# Antibody edits against a carboxymuconolactone decarboxylase-like protein

The target was a bacterial carboxymuconolactone decarboxylase-like domain-containing protein.

Target sequence: MAEQPTWIQQLQQRTPQFAESYLAQRENILKDGAIPAKYKILMTMIVDAITAHPDGCANIANRARAAGASEAEINEAVEVAYLFGGTPALVTAVNAFRTS

Starting antibody Fv, numbered sequentially along each chain: VH: EVQLLESGGGLVQPGGSLRLSCAASGFTLSNSTLSWVRQAPGKGLEWVSSIFLDDTLSYYADSVKGRFTISRDNSKNTLYLQMNSLRAEDTAVYYCARDTLDEDNKYPGLGVWGQGTTVTVSS VL: QAVLTQPASLSASPGASASLTCTLRSGINVGDLFIYWYQQKPGSPPQYLLRYGSDSEKQQGSGVPSRFSGSKDASANAGILLISGLQSEDEADYYCMIIQYFYKVFGGGTKLTVL

Predicted structure:
């Protein structure tokens, strides 16, 4: 049974030229530069926590791990989300600790 | 037991094409990031490509970008590497690997390797 | 401009210790990433040994003896694989690896000879 397509897969199916441009920009923004890629990915996790997307936080945390983020670094990103997002952001950000 | 078995290697002319397969057993491919790594004769290891659950996370080494395509067929529990426009420098043993160190796919790393399949690009 | 530099060879006596280094190029800080180590014997695929981020964030491969351990030398900007109590079966090629973004980057490998 096929999995439901992700929003990016839907974009690729519907507007493939735009999707290609978006993915190229995303890679250019997130790759290692003045700030290591893993930290930029953690920054997107913090933004997602503040906007209250719990599945997004879990997914982005896993992408940060894939880019080399440690559990200590993820823990600190959760704390940062709380500092400026308050308890609602914290409740969302703890989804970063989900393993499945 | 987690196992990976590559196949599809062989002799091919420059400019030709070849498709490698990697059959997985003991785990479901859709739950793991998967990678191809190659080793030219007498040389070191070179990462070639990785595929994630989301197709937007398929990545390639610069040396193969635009020529190689990584894909998987979850119904067959099989990873593929389509190699086009082959060059002599693509001659290598090609390994597939499961890109996780743990059962929960939490820690990245090339934890389980296949035995490899040999590709020779020669006139 | 190699990202990772490993000495081509190293020799050590049985029972001694070997310290294999993996030096990162300028601009990449060893303190910011995990160093992965792989062993490869002739005619065989590589095998995962361990990865080291810190003493609290490290993972040993299944069945890998505790005499294999990882560390870092911050002053040399290097990851280190320590093999203590060297045995003849430790004679192999050893590769370090790091992850940048989602790319894997291998060192050139060190051939360890046990004499």
């Amino acid at each position: 049974m096929a999995e439901q397509p992700t929003w990016i897969q839907q974009l690729q199916q519907r507007t493939p030229q735009f999707a290609e441009s978006y993915l190229a920009q995303r890679e250019n923004i997130l790759k290692d530069g003045a700030i290591p890629a893993k930290y930029k990915i953690l920054m997107t996790m913090i933004v997602d926590a503040i906007t209250a997307h719990p599945d997004g936080c879990a997914n982005i945390a896993n992408r940060a791990r894939a880019a080399g983020a440690s559990e200590a670094e993820i823990n600190e990103a959760v704390e940062v989300a709380y500092l400026f997002g308050g308890t609602p952001a914290l409740v969302t950000a703890v989804n970063a600790f989900r393993t499945s | 037991e987690v196992q990976l078995l590559e196949s599809g290697g062989g002799l091919v002319q420059p400019g030709g094409s070849l498709r490698l397969s990697c059959a997985a057993s003991g785990f479901t491919l859709s739950n793991s990031t998967l990678s191809w790594v190659r080793q030219a004769p007498g040389k070191g290891l070179e990462w070639v490509s990785s595929i994630f659950l989301d197709d937007t996370l398929s990545y390639y080494a610069d040396s193969v970008k635009g020529r190689f395509t990584i894909s998987r067929d979850n119904s067959k529990n099989t990873l593929y590497l389509q190699m086009n426009s082959l060059r002599a420098e693509d001659t290598a043993v090609y390994y597939c690997a499961r890109d996780t160190l743990d059962e929960d796919n939490k820690y990245p790393g090339l934890g389980v390797w296949g035995q490899g399949t040999t590709v020779t690009v020669s006139s | 401009q190699a990202v990772l530099t490993q000495p081509a060879s190293l020799s050590a006596s049985p029972g001694a210790s070997a310290s294999l280094t993996c030096t990162l190029r300028s601009g990449i800080n060893v303190g910011d990433l995990f160093i992965y180590w792989y062993q490869q014997k002739p005619g065989s695929p590589p095998q995962y040994l361990l990865r080291y981020g810190s003493d609290s964030e490290k993972q040993q491969g299944s069945g890998v003896p505790s005499r294999f351990s990882g560390s870092k030398d911050a002053s040399a900007n290097a990851g280190i694989l320590l093999i203590s109590g060297l045995q003849s079966e430790d004679e192999a090629d050893y590769y370090c690896m790091i992850i940048q973004y989602f790319y894997k980057v291998f060192g050139g490998g060190t051939k360890l000879t046990v004499l």

All structures and binding effects were computed rather than measured, and may be mistaken.

## Light-chain CDR-L2 and heavy-chain CDR-H1

Step 1, light-chain p.Glu57Lys, came out behind the starting design in the prediction. Glu57 had rested against target Ser70 and Glu71 and hydrogen-bonded to the backbone of Glu71 and Ala72, where a helix begins. The lysine variant could not be placed reliably. A carboxylate can accept hydrogen bonds from exposed amides at a helix start, a role lysine probably could not fill.

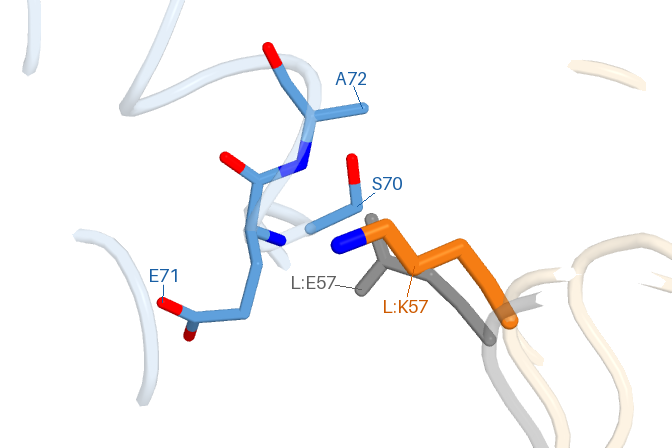
Light-chain p.Glu57Lys is overlaid on the earlier pose, with the old side chain gray, the new one orange and target Ser70, Glu71 and Ala72 blue. Each close-up shows one of several predicted models, with close polar atoms joined by dashes; the text goes by what most predictions agree on, which may be fewer bonds.

Step 2, heavy-chain p.Thr33Leu, was a predicted gain and became the current lead. Neither residue touched the target steadily, but heavy-chain Leu57 now met target Leu23. The larger hydrophobic side chain may have helped indirectly by repositioning the neighboring loop.

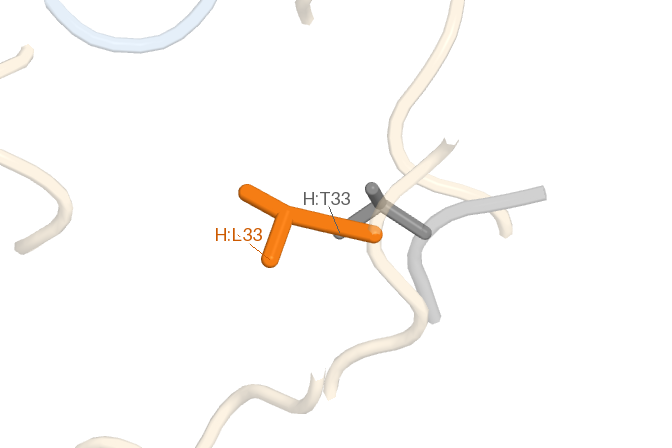
Heavy-chain p.Thr33Leu is shown with no target residue close enough to draw.

In step 3, light-chain p.Glu57Leu brought a large predicted loss. Glutamate had hydrogen-bonded to target Ser70 and the backbone of Glu71 and Ala72, whereas leucine gave no dependable model of the complex. Its side chain cannot form hydrogen bonds, suggesting that bulk alone was no substitute.

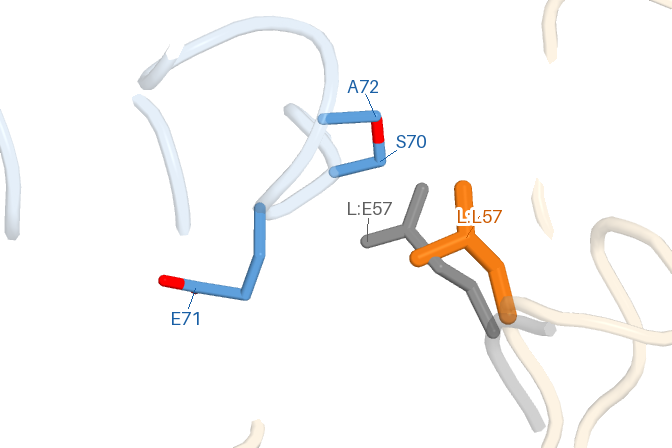
Light-chain p.Glu57Leu is overlaid on the earlier pose beside target Ser70, Glu71 and Ala72.

Step 4, heavy-chain p.Asn31Phe, came out about level with the current lead in the prediction and was not kept. Asparagine had lacked a steady partner, while the ring reached target Asn59 and Asn62. Light-chain Tyr101 took over from Tyr103 in hydrogen-bonding to target Glu27 but lost its backbone bond to target Asp32, and light-chain Phe102 left target Arg63. These gains and losses may have canceled out.

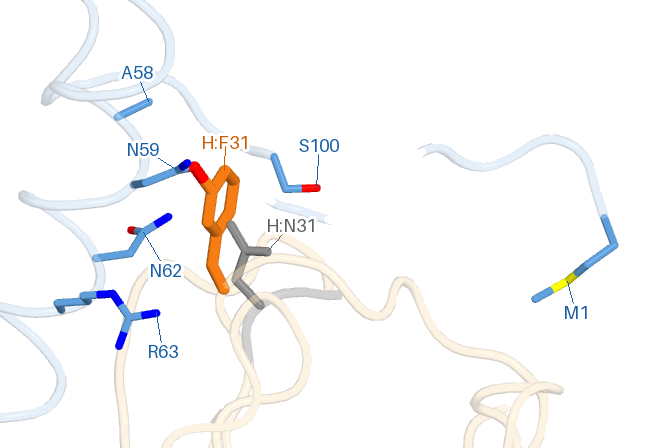
Heavy-chain p.Asn31Phe appears with target residues including Asn59, Asn62 and Arg63.

Heavy-chain p.Leu29Phe, step 5, was computed to be strongly unfavorable. Leu29 had no steady target contact, so the interface did not explain why the variant's placement became uncertain. This position usually points into the antibody, where a larger ring might have distorted CDR-H1.

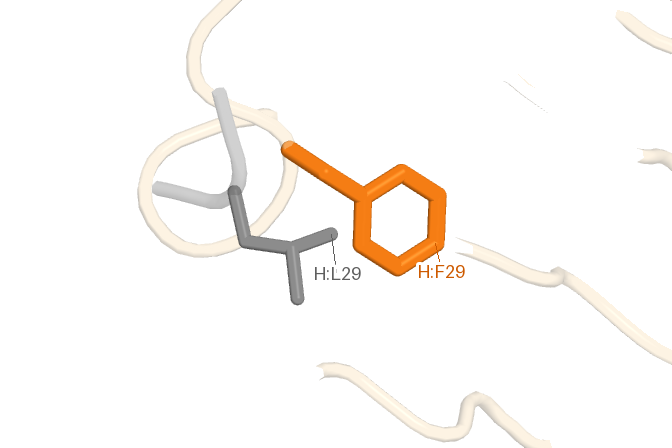
Heavy-chain p.Leu29Phe is shown without nearby target residues.

## The patch around target Ala66, and light-chain CDR-L1

Step 6, light-chain p.Phe102Ile, fell far behind in the prediction. The ring had nestled against target Ile41, Arg63, Ala66 and Ala67, and no convincing arrangement emerged with isoleucine. Although hydrophobic, its shorter, branched side chain probably could not cover the same surface.

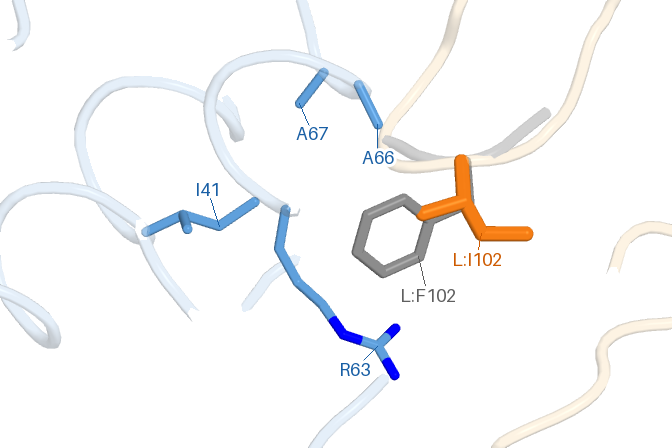
Light-chain p.Phe102Ile appears with target Ile41, Arg63, Ala66 and Ala67.

In step 7, heavy-chain p.Phe52Leu produced a large predicted loss. Phe52, in CDR-H2, had lain against target Arg63 and Ala66, while leucine left the binding geometry unresolved. A flat ring seemed better suited to the surface offered by an alanine methyl group and an arginine's long side chain.

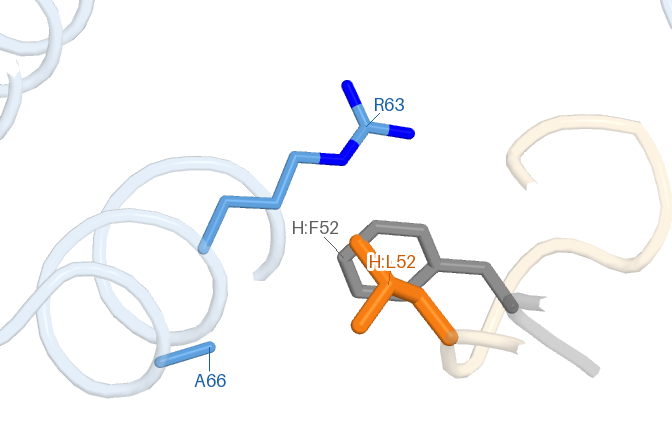
Heavy-chain p.Phe52Leu is shown beside target Arg63 and Ala66.

Step 8, light-chain p.Leu33Arg, came out far ahead in the prediction and became the current lead. Leucine had only grazed target Lys38, whereas arginine formed a salt bridge with Asp32 in a target loop. Light-chain Gln100 also met that aspartate, and light-chain Asp32 gained a hydrogen bond to target Tyr39, although light-chain Glu57 lost its packing against target Ser70. The gain plausibly came from giving an underused position a complementary charge and the reach to use it.

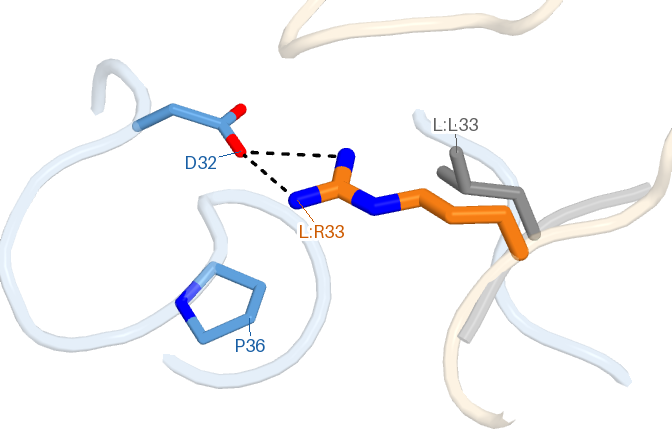
Light-chain p.Leu33Arg appears with target Asp32 and Pro36.

## The CDR3 loops and light-chain CDR-L2

Light-chain p.Phe102Met, step 9, was computed to be unfavorable. Methionine retained target Arg63 and Ala66 but let go of Ile41 and Ala67. Light-chain Gln100 and Tyr101 lost their contacts with target Asp32, while heavy-chain Thr56 gained a hydrogen bond to target Gln9. A flexible hydrophobic chain apparently replaced the ring only in part.

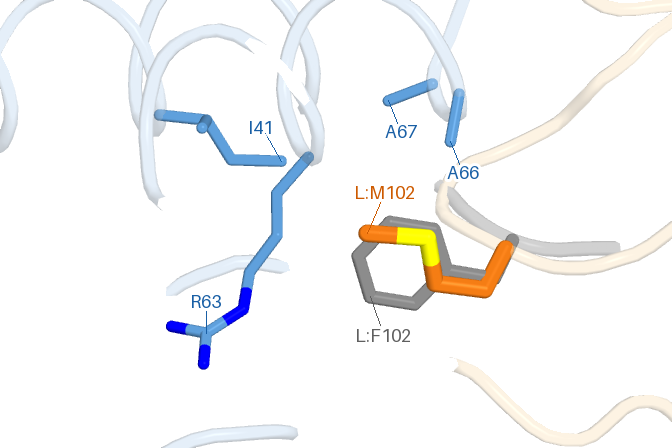
Light-chain p.Phe102Met is shown with target Ile41, Arg63, Ala66 and Ala67.

Step 10, heavy-chain p.Tyr107Lys, left the prediction essentially unchanged and was not carried forward. This CDR-H3 tyrosine had merely brushed target Glu71, and lysine found no lasting partner. Heavy-chain Lys106 stopped packing against target Glu71, while light-chain Glu57 settled back against target Ser70. Simply placing a positive charge near an acid seemed insufficient.

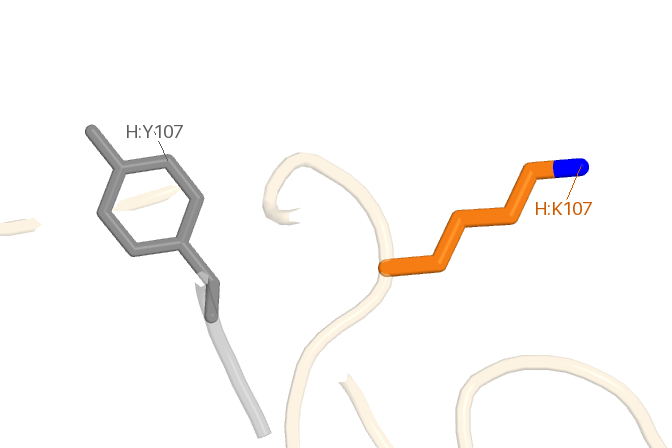
Heavy-chain p.Tyr107Lys is shown with the old binder overlaid on the new pose and no target residue in range.

In step 11, light-chain p.Tyr101Met came out far behind in the prediction. Tyrosine had spread across target Glu27, Leu30, Lys31, Ala37 and Ile41, with a backbone hydrogen bond to target Asp32. Methionine yielded no reliable complex, perhaps because its slender side chain could not fill so broad a site.

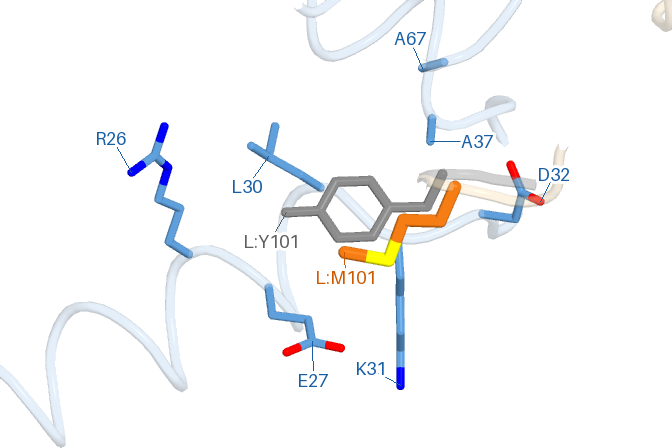
Light-chain p.Tyr101Met appears with target residues including Glu27, Leu30, Lys31, Asp32 and Ala37.

Step 12, light-chain p.Phe102Gln, was a predicted loss. Glutamine exchanged the ring's packing for a hydrogen bond to the backbone of target Arg63. Light-chain Phe34 reached target Gly68, but heavy-chain Leu57 left target Leu23, and light-chain Gln100 and Tyr101 lost their contacts with target Asp32. The polar bond apparently did not repay the lost nonpolar contact.

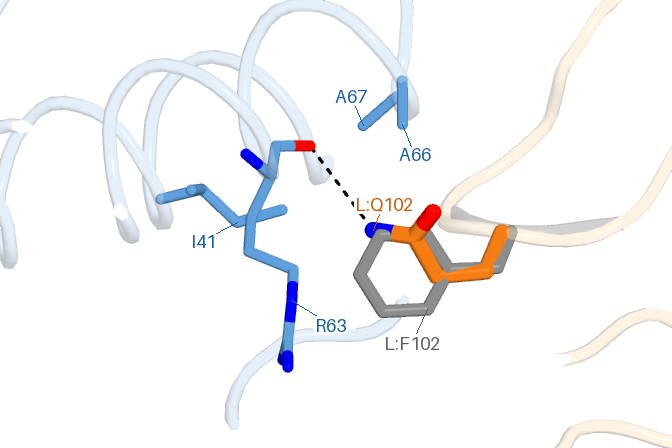
Light-chain p.Phe102Gln is shown beside target Ile41, Arg63, Ala66 and Ala67.

Light-chain p.Phe102Asp, step 13, was computed to be highly unfavorable. The ring's contacts gave way to an uncertain placement. Despite nearby target Arg63, burying a short, charged side chain against isoleucine and alanines was probably costly.

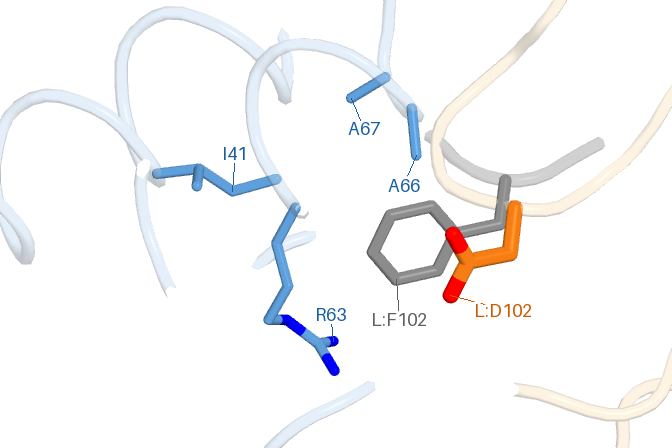
Light-chain p.Phe102Asp appears with target Ile41, Arg63, Ala66 and Ala67.

Step 14, light-chain p.Tyr101Trp, came out behind in the prediction. Tryptophan kept the same partners and backbone hydrogen bond as tyrosine, and heavy-chain Thr56 added a hydrogen bond to target Gln9. The contacts therefore did not explain the loss, though the larger ring may have fitted less comfortably.

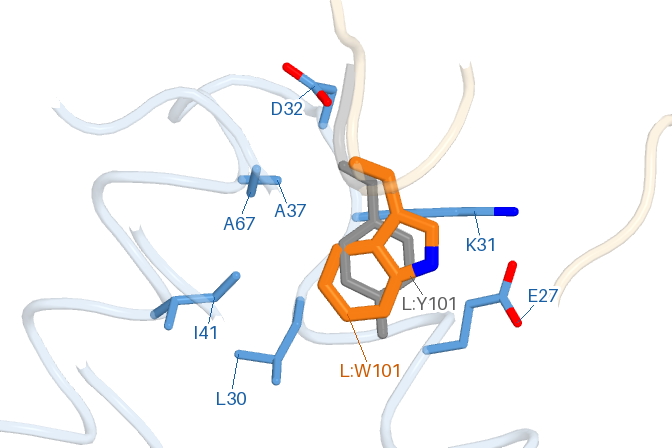
Light-chain p.Tyr101Trp is shown with target residues including Glu27, Leu30, Lys31, Ala37 and Ile41.

In step 15, light-chain p.Glu57His led to a large predicted loss. Glutamate had been hydrogen-bonded to target Ser70 and the backbone of Glu71 and Ala72, but the histidine variant could not be positioned with confidence. Together with lysine and leucine, this suggested a need for the carboxylate that polarity alone did not meet.

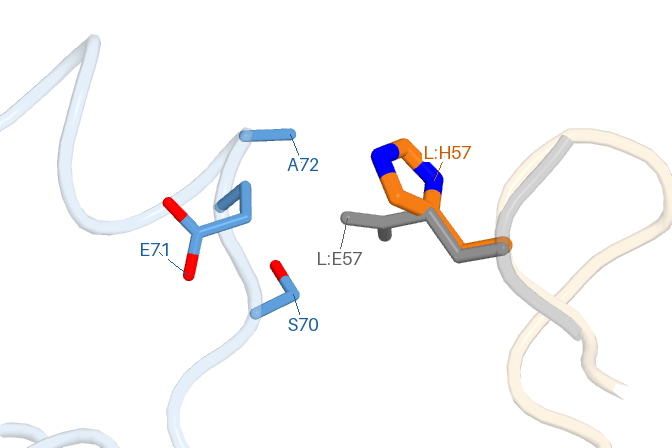
Light-chain p.Glu57His is overlaid on the earlier pose near target Ser70, Glu71 and Ala72.

Step 16, light-chain p.Phe102Arg, landed far behind the current lead in the prediction. Phenylalanine had covered the patch around target Ala66, whereas arginine gave no trustworthy arrangement. It would likely have pushed a positive charge into a largely nonpolar site beside target Arg63.

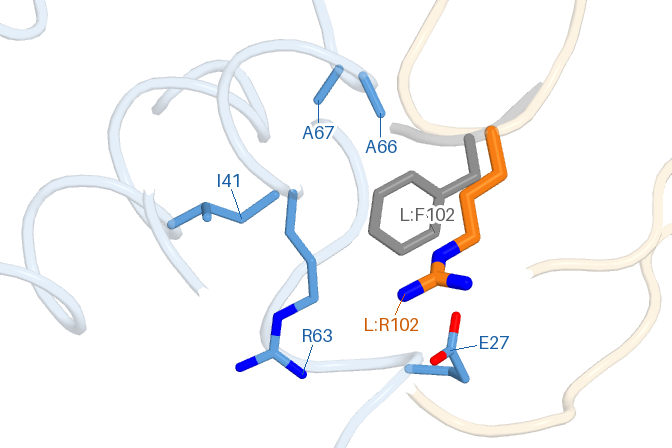
Light-chain p.Phe102Arg appears with target Glu27, Ile41, Arg63, Ala66 and Ala67.

## Heavy-chain CDR-H2

Step 17, heavy-chain p.Thr56Gly, was computed to be favorable and became the current lead. Threonine had only skimmed target Gln9. Glycine made no steady contact itself, but neighboring heavy-chain Asp55 gained a backbone hydrogen bond to that glutamine. Glycine permits backbone angles that threonine resists, which may have let the loop settle against the target's helix.

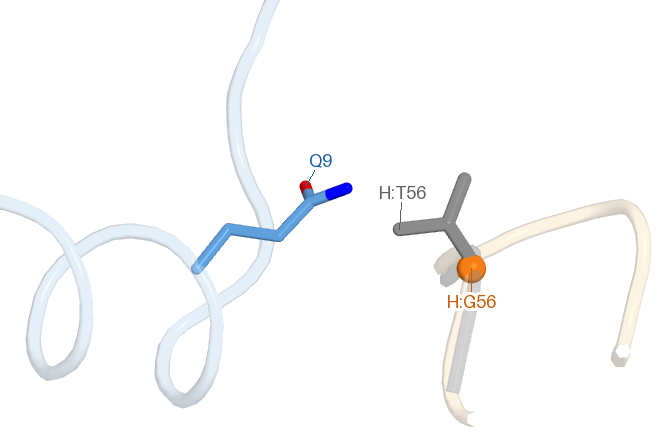
Heavy-chain p.Thr56Gly is shown beside target Gln9.

## The whole interface

The best design combined heavy-chain p.Thr33Leu + p.Thr56Gly with light-chain p.Leu33Arg, and came out far ahead of the start in the prediction, with a confidently modeled interface.

Its sequence: VH: EVQLLESGGGLVQPGGSLRLSCAASGFTLSNSLLSWVRQAPGKGLEWVSSIFLDDGLSYYADSVKGRFTISRDNSKNTLYLQMNSLRAEDTAVYYCARDTLDEDNKYPGLGVWGQGTTVTVSS VL: QAVLTQPASLSASPGASASLTCTLRSGINVGDRFIYWYQQKPGSPPQYLLRYGSDSEKQQGSGVPSRFSGSKDASANAGILLISGLQSEDEADYYCMIIQYFYKVFGGGTKLTVL

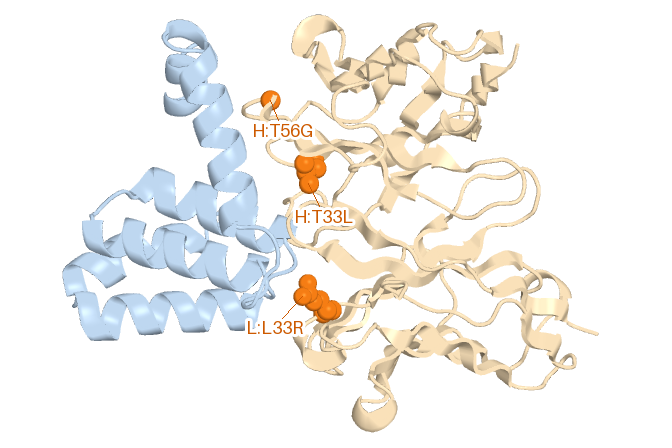
The final complex shows the target in pale blue and the binder in pale orange, with side chains that differ from the start as orange spheres.

The predictions favored aromatic rings of particular shapes: light-chain Phe102 and heavy-chain Phe52 against target Arg63 and Ala66, and light-chain Tyr101 around target Leu30 and Ala37. They also favored well-placed charges, with light-chain Glu57 beside target Ser70 and light-chain Arg33 paired with target Asp32. Heavy-chain Asp54 and Asp55 formed modeled salt bridges with target Arg63, although no edit tested them. Heavy-chain Leu33 and Gly56 were preferred to threonine, apparently for their effects on nearby loop residues.

The edits to avoid, according to the predictions, were replacing those rings with aliphatic, polar or charged side chains, enlarging light-chain Tyr101 or heavy-chain Leu29, and removing the carboxylate of light-chain Glu57.